User: An aspartate sits on a loop of the YjcQ protein from Bacillota, at a site that also takes in strands and helices. How does this nanobody meet it?

Target: MKLISLSEKLLKYMVTEYKKTGKEVFTFEKIQNELPEIEEHFLNKSLFKLKSDGLIKIFEADNIAYTSTLLPQAIIHVEENTLLKKGYTAIKEIKSLLV

Starting nanobody: QVQLVETGGGLVQPGGSLRLSCTASGFTFSDFNMRWVRQAPGKGLEWLSGITDSGRVTTYADSVKGRFTISRDNAKNTLYLQMNSLQPDDTAVYFCAARKFFYDDGGYPTGLLEYWGQGTQVTVSS

Backbone model:
């Protein structure tokens, strides 16, 4: 799985959990337990990519992301991407009816 | 009680290799993340490498990436550092350290346990 795809999957998981629970902080262990299909090495790299993109903060030691904190712009990022996908679907359906 | 003991240091020629061991006792080794740090003569501490409690994530300082390999054997309570292509600048006392973080229900860090070894001397000289 590519790092970009994994980072987007991870961000969607975190935003979804935040909306359910109100908790913005995720331990590495919690993420591993809930997404066991992600190898630890790629999880760590994906979290640092999300930090680099300005979407999370990380409590880190020895370049290991022990906890991650969602930033407000991460929630906006996921919501905007969802709206854009819904917009494209609606436009495609309208075009099908006219053409 | 709690003890970390480094072994495997010594004198080696430039370009040579050494394997350091760090043996733990008095605590549950598999619960702790581990790290290697060195101190060259007259210098401060330099972080070299880290490894998670499971051993599945490893990290390296740029100065040692590609030459040093961290690993652990939780069944033997032992941490390792394989050091290849050693140069005079690698001369230092090498320390292992064990770290365990604690978190509240919200996931925020609330505490830390950290244990240090006594160090082992590595000398790289012609």
């Amino acid at each position: 799985m590519k790092l970009i795809s994994l980072s987007e999957k991870l961000l969607k998981y975190m935003v979804t959990e935040y909306k359910k629970t109100g908790k913005e902080v995720f331990t590495f262990e919690k993420i591993q337990n809930e997404l066991p299909e992600i190898e630890e090495h790629f999880l760590n790299k994906s979290l640092f990519k999300l930090k680099s993109d300005g979407l999370i903060k990380i409590f880190e030691a020895d370049n290991i992301a022990y906890t991650s904190t969602l930033l407000p712009q991460a929630i906006i990022h996921v919501e905007e991407n969802t709206l854009l996908k819904k917009g494209y679907t609606a436009i495609k359906e309208i075009k099908s009816l006219l053409v | 009680q709690v003890q970390l003991v480094e072994t495997g240091g010594g004198l080696v020629q430039p370009g040579g290799s050494l394997r350091l061991s760090c043996t733990a006792s008095g605590f549950t080794f598999s619960d702790f993340n581990m790290r290697w740090v060195r101190q060259a003569p007259g210098k401060g501490l330099e972080w070299l490498s880290g490894i998670t409690d499971s051993g599945r994530v490893t990290t390296y300082a740029d100065s040692v990436k590609g030459r040093f390999t961290i690993s652990r054997d939780n069944a033997k309570n032992t941490l390792y550092l394989q050091m290849n292509s050693l140069q005079p600048d690698d001369t230092a006392v090498y320390f292992c350290a064990a770290r365990k973080f604690f978190y509240d229900d919200g996931g925020y860090p609330t505490g830390l346990l950290e244990y240090w070894g006594q160090g082992t001397q590595v000398t790289v000289s012609s």

Reply: That is target Asp62, numbering sequentially along each chain rather than by an antibody scheme. It forms a salt bridge with binder Arg35 and hydrogen bonds with binder Trp47 and Thr59. CDR2 reaches the target's helical Glu40, while CDR3 lies across the strands. All structures and outcomes here are computational predictions, not experimental measurements.

User: Call the best design at each point the parent sequence. If I introduce N33R/D53S, does binding go down?

Reply: Yes, predicted binding drops sharply, and the variant has no reliable placement. In the parent, CDR1 Asn33 hydrogen-bonds to target Tyr66, while CDR2 Asp53 makes no lasting contact. Arginine may be too long to fit beside that ring, though either mutation could be responsible.

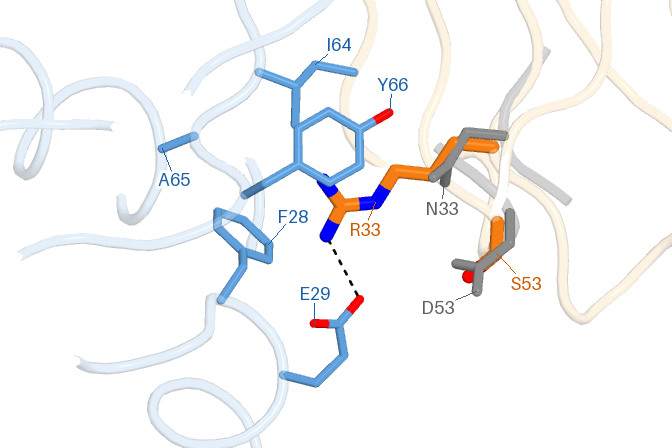
N33R/D53S near target Phe28, Ile64 and Tyr66, with old side chains gray, new ones orange and target residues blue. Here and below, any dashes link polar atoms that lie close in one sampled model; the text goes by what most predictions agree on, which may be fewer bonds.

User: Give me a call on G50H/F101V: keep, cut, or indifferent?

Reply: Cut; modelled binding is far worse, with no dependable complex. CDR2 Gly50 only grazes target Asp62, while CDR3 Phe101 rests against target Phe59, Ala61 and Tyr66. Histidine may crowd the aspartate, and valine may underfill the hydrophobic patch.

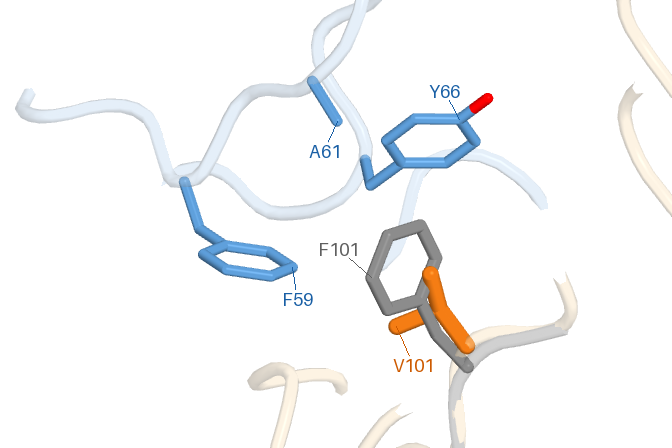
F101V overlaid on the parent's pose, beside target Phe59, Ala61 and Tyr66.

User: Relative to the parent sequence, would G107Y/P109W be expected to raise or lower binding?

Reply: Lower it greatly, the prediction says. In CDR3, Gly107 skims target Val25, Thr27 and Thr67, and Pro109 leans on target Phe59. Two large rings may not fit against these strands, but the variant's position is too uncertain to tell.

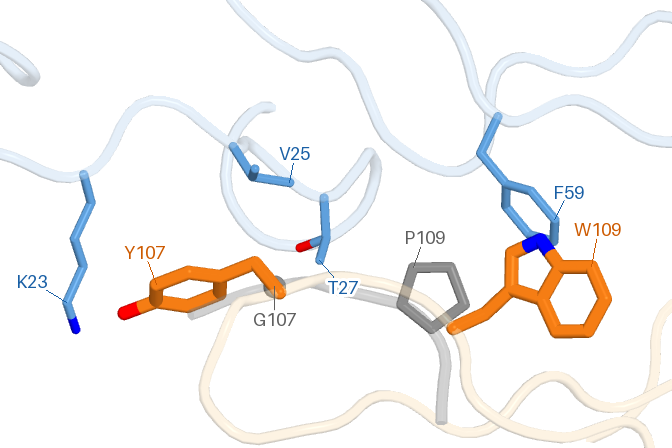
G107Y/P109W overlaid on the parent's pose, near target Val25, Thr27 and Phe59.

User: If we make V57L/G107D, do we lose affinity?

Reply: No, we gain predicted affinity, and this becomes the parent sequence. CDR2 Val57 touches target Glu40 and Asn44; the longer leucine keeps both and also reaches Phe28, His41 and Ile64. In CDR3, Asp107 settles against target Val25 and Thr27 and forms a salt bridge with Lys23. Fuller packing and charge pairing could each contribute.

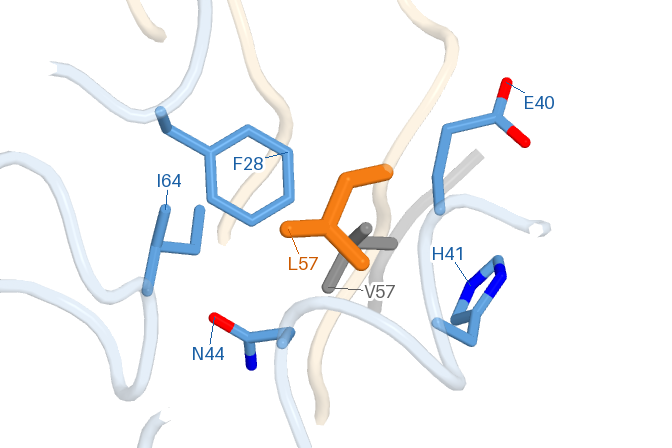
V57L among target Phe28, Glu40, His41, Asn44 and Ile64.

User: So if I introduce N33S/T52L, does binding go down?

Reply: No, it is predicted to go up, so both mutations carry forward. CDR1 Ser33 keeps the hydrogen bond to target Tyr66 but gives up asparagine's packing. CDR2 Thr52 touches only target Ile64, whereas leucine adds Phe28 and Tyr66, plausibly a better match for this nonpolar surface. Binder Arg99 also gains a salt bridge to target Asp62.

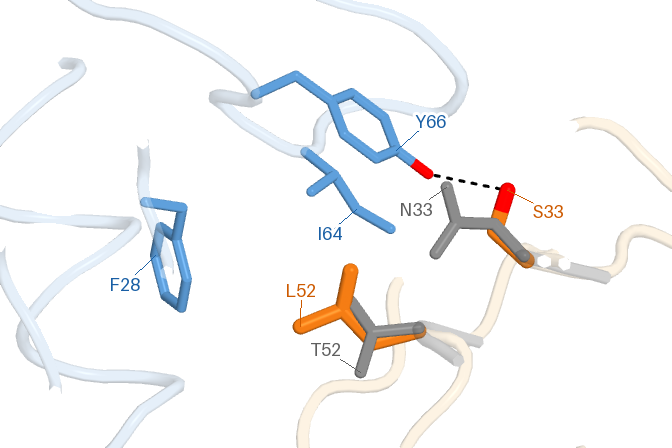
N33S/T52L beside target Phe28, Ile64 and Tyr66.

User: Your call on G50Q/F101Y: keep, cut, or indifferent?

Reply: Cut; computed binding worsens greatly, and no convincing complex emerges. Glutamine adds bulk where binder Gly50 lies near target Asp62, and tyrosine brings a hydroxyl into the hydrophobic patch under binder Phe101. Either could disturb the fit.

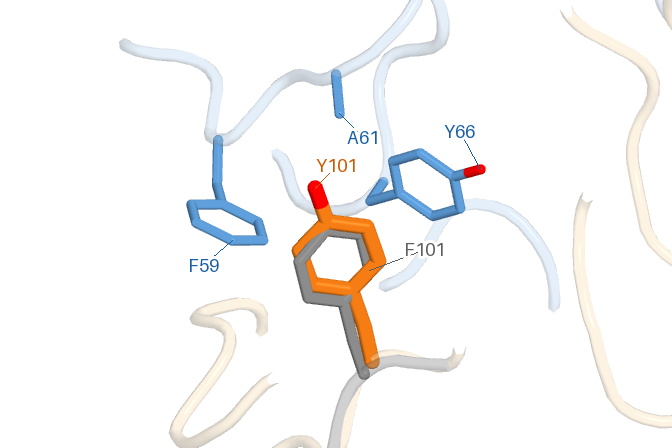
F101Y superimposed on the parent's pose, with target Phe59, Ala61 and Tyr66.

User: Would R56G/F101Y raise or lower binding relative to the parent?

Reply: Lower it, by a wide predicted margin. Glycine strips away CDR2 Arg56's packing and salt bridge with target Glu40. Binder Tyr101 still meets target Phe59 and Tyr66 but loses Ala61, and binder Arg99 loses its bridge to target Asp62. The cost cannot be assigned to one mutation.

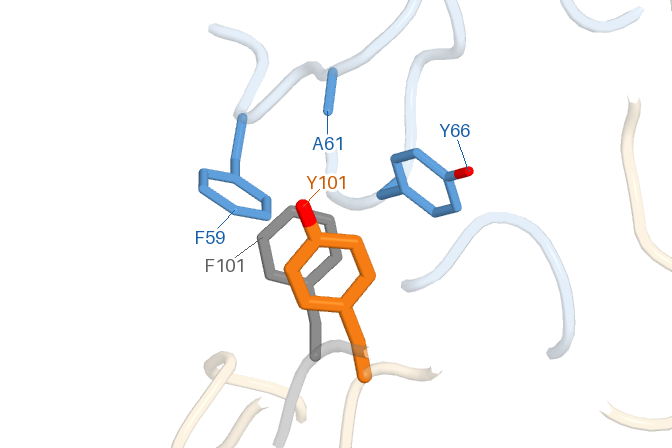
F101Y beside target Phe59, Ala61 and Tyr66.

User: If we make T58I/Y108M, do we lose affinity?

Reply: Yes, predicted affinity falls steeply. CDR2 Ile58 retains the backbone hydrogen bond to target His41 but lacks the one from threonine's hydroxyl. CDR3 Met108 still covers target Val25 but loses tyrosine's hydrogen bond to Glu24. This suggests that nonpolar bulk cannot replace at least one of those hydroxyls.

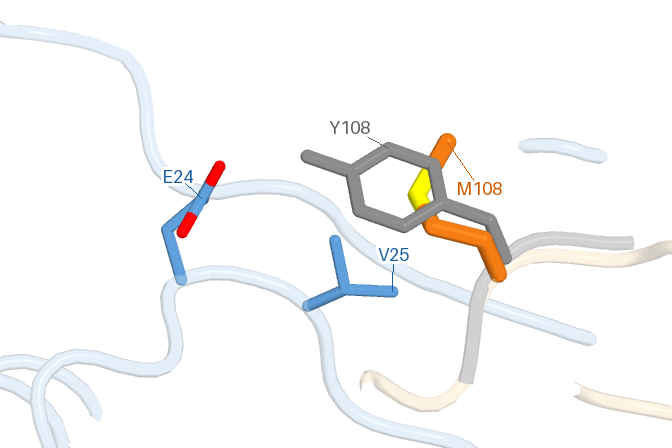
Y108M beside target Glu24 and Val25.

User: If I introduce L57G/D107P, does binding go down?

Reply: Yes, modelled binding drops heavily, leaving no trustworthy placement. Glycine removes binder Leu57's reach from target Phe28 and Ile64 to the helix around His41. Proline replaces binder Asp107, which lies against target Val25 and Thr27, and may distort CDR3.

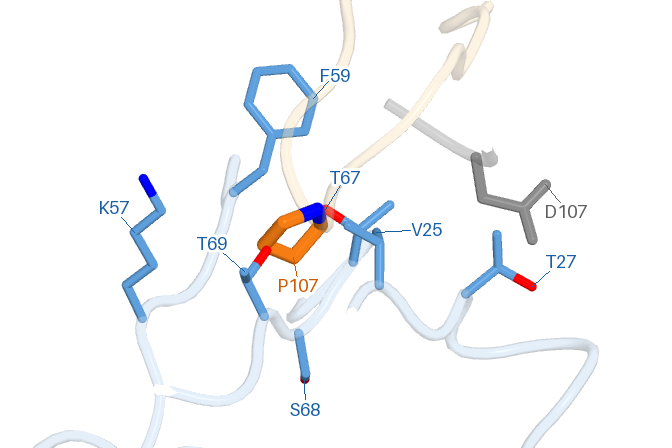
D107P overlaid on the parent's pose, near target Val25, Thr27 and Thr67.

User: Keep, cut, or indifferent on R99Y/G106Y?

Reply: Keep; predicted binding improves, making this the parent sequence. In CDR3, Tyr99 trades arginine's salt bridge for hydrogen bonds to target Asp62 and Tyr66, and packs against both and Ala61. A ring with a hydroxyl seems suited to that partly polar surface. Binder Tyr106 lies along target Lys23, whereas glycine only brushes Val25. The pair comes out ahead even though binder Leu52 loses target Ile64.

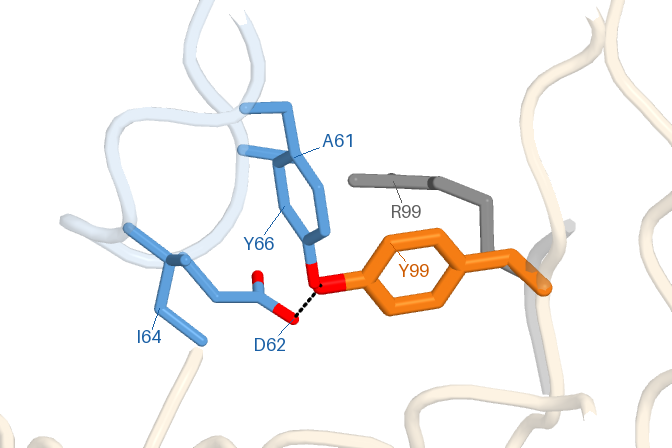
R99Y among target Ala61, Asp62, Ile64 and Tyr66.

User: Would Y108L/P109W be expected to raise or lower binding?

Reply: It is expected to lower it severely, and the variant cannot be placed reliably. Leucine cannot supply binder Tyr108's hydrogen bond to target Glu24. Tryptophan may overfill the spot where binder Pro109 now meets target Phe59 and Thr67.

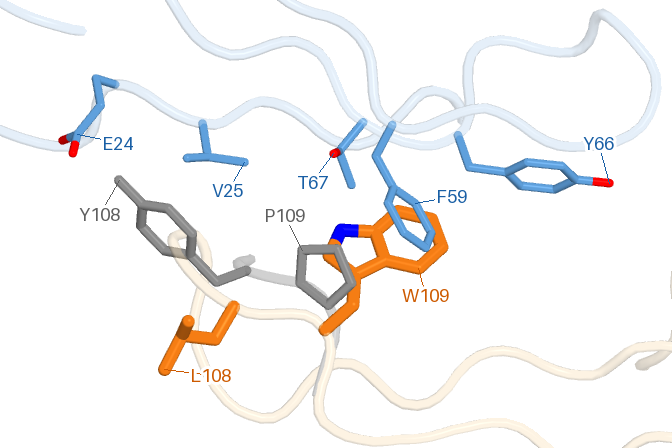
Y108L/P109W overlaid on the parent's pose, near target Glu24, Val25, Phe59 and Thr67.

User: If we make G50E/Y108N, do we lose affinity?

Reply: Yes, computed affinity falls a long way, with no well-defined complex. Glutamate at binder position 50 would put bulk and a like charge near target Asp62. Asparagine is probably too short to reproduce binder Tyr108's contacts with target Glu24 and Val25.

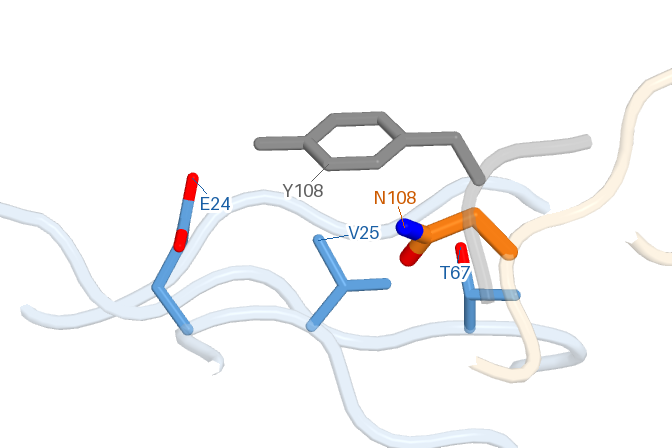
Y108N superimposed on the parent's pose, near target Glu24, Val25 and Thr67.

User: So if I introduce S54T/D105I, does binding go down?

Reply: No, it is predicted to hold about steady, and the parent stays. CDR2 Ser54 by now only grazes target Glu40, and threonine finds no stable partner. CDR3 loses both Asp105's backbone hydrogen bond and Tyr106's packing with target Lys23, which suggests those contacts add little.

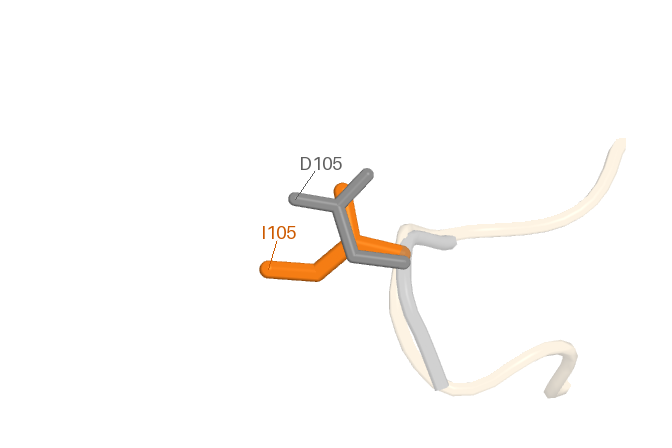
D105I, with no target residue close enough to draw.

User: Give me a call on L52V/Y103R.

Reply: Cut; modelled binding is much worse, and the binding geometry is unresolved. Valine may fall short of target Phe28 and Tyr66, which binder Leu52 reaches. Arginine swaps CDR3 Tyr103's flat ring, resting on target Thr27 and Thr67, for a flexible charged chain.

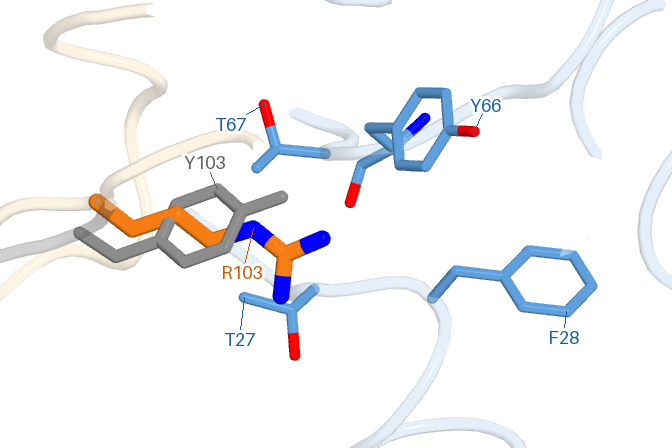
Y103R overlaid on the parent's pose, near target Thr27, Phe28, Tyr66 and Thr67.

User: Relative to the parent, would R35Y/F101V raise or lower binding?

Reply: Lower it drastically in the prediction, with no credible placement. Tyrosine cannot form CDR1 Arg35's salt bridge with target Asp62, and valine removes the binder ring that meets target Phe59, Ala61 and Tyr66. Either loss might unseat the nanobody.

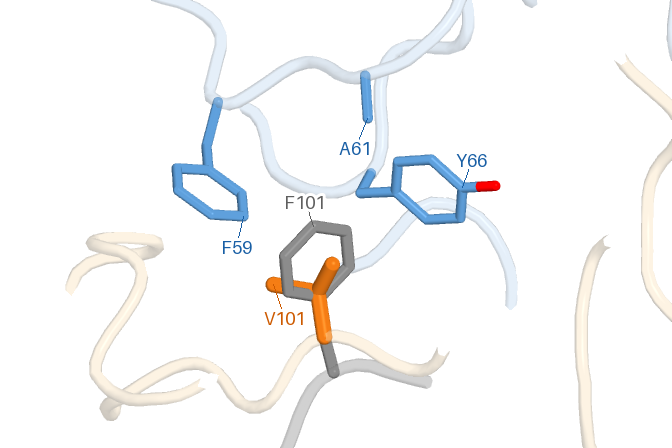
F101V superimposed on the parent's pose, with target Phe59, Ala61 and Tyr66.

User: If we make R56K/Y106R, do we lose affinity?

Reply: No, predicted affinity is roughly kept, and the parent is unchanged. CDR2 Lys56 still lies against target Glu40, without the salt bridge. CDR3 Arg106 leaves target Lys23 and only brushes Val25, while binder Pro109 loses target Thr67. Those lost contacts appear dispensable.

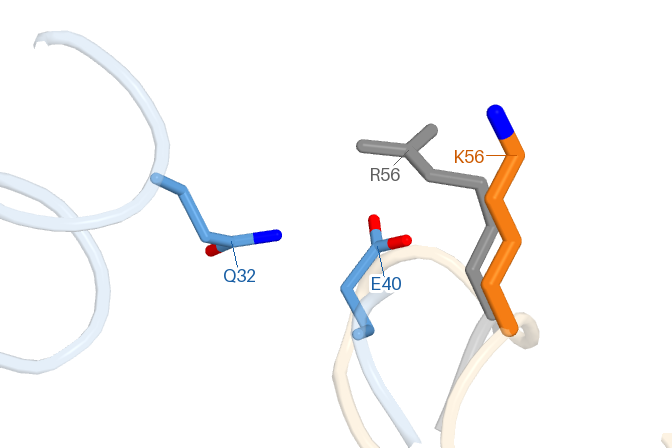
R56K beside target Gln32 and Glu40.

User: Which design comes out best, and what does this target want?

Reply: The best carries N33S/T52L/V57L/R99Y/G106Y/G107D and is predicted to bind far better than the start.

Its sequence: QVQLVETGGGLVQPGGSLRLSCTASGFTFSDFSMRWVRQAPGKGLEWLSGILDSGRLTTYADSVKGRFTISRDNAKNTLYLQMNSLQPDDTAVYFCAAYKFFYDDYDYPTGLLEYWGQGTQVTVSS

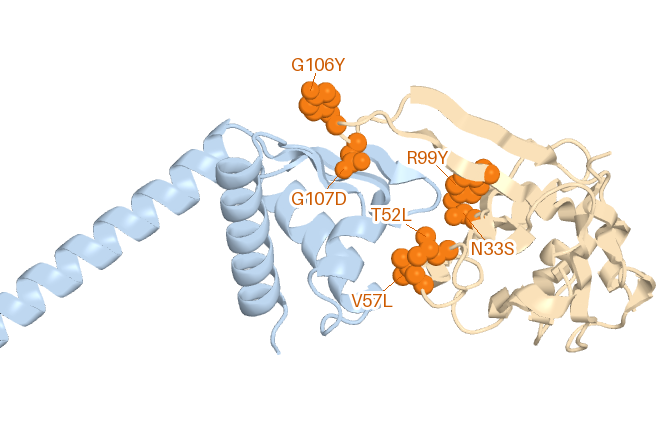
The whole final complex, with the target pale blue, the binder pale orange and side chains that differ from the start as orange spheres.

Every variant pairs two mutations, so individual roles are inferences. The predictions favor leucines at binder positions 52 and 57, covering the nonpolar surface around target Phe28. They favor surrounding target Asp62 with a positive charge from binder Arg35 and hydrogen bonds from Trp47, Thr59 and Tyr99, while a small polar binder Ser33 bonds to target Tyr66. Along the strands, they favor CDR3 rings at Phe101, Tyr103 and Tyr108, a compact Pro109, and Asp107, whose salt bridge in the final model is to target Lys30.

Binder positions 54, 105 and 106 appear tolerant, and lysine can stand in at 56. The predictions argue against enlarging binder Gly50 or Pro109, putting arginine at 33, shrinking the leucines, cutting position 56 to glycine, replacing Arg35, Phe101 or Tyr103, and removing the hydroxyls of Thr58 and Tyr108 that reach target His41 and Glu24.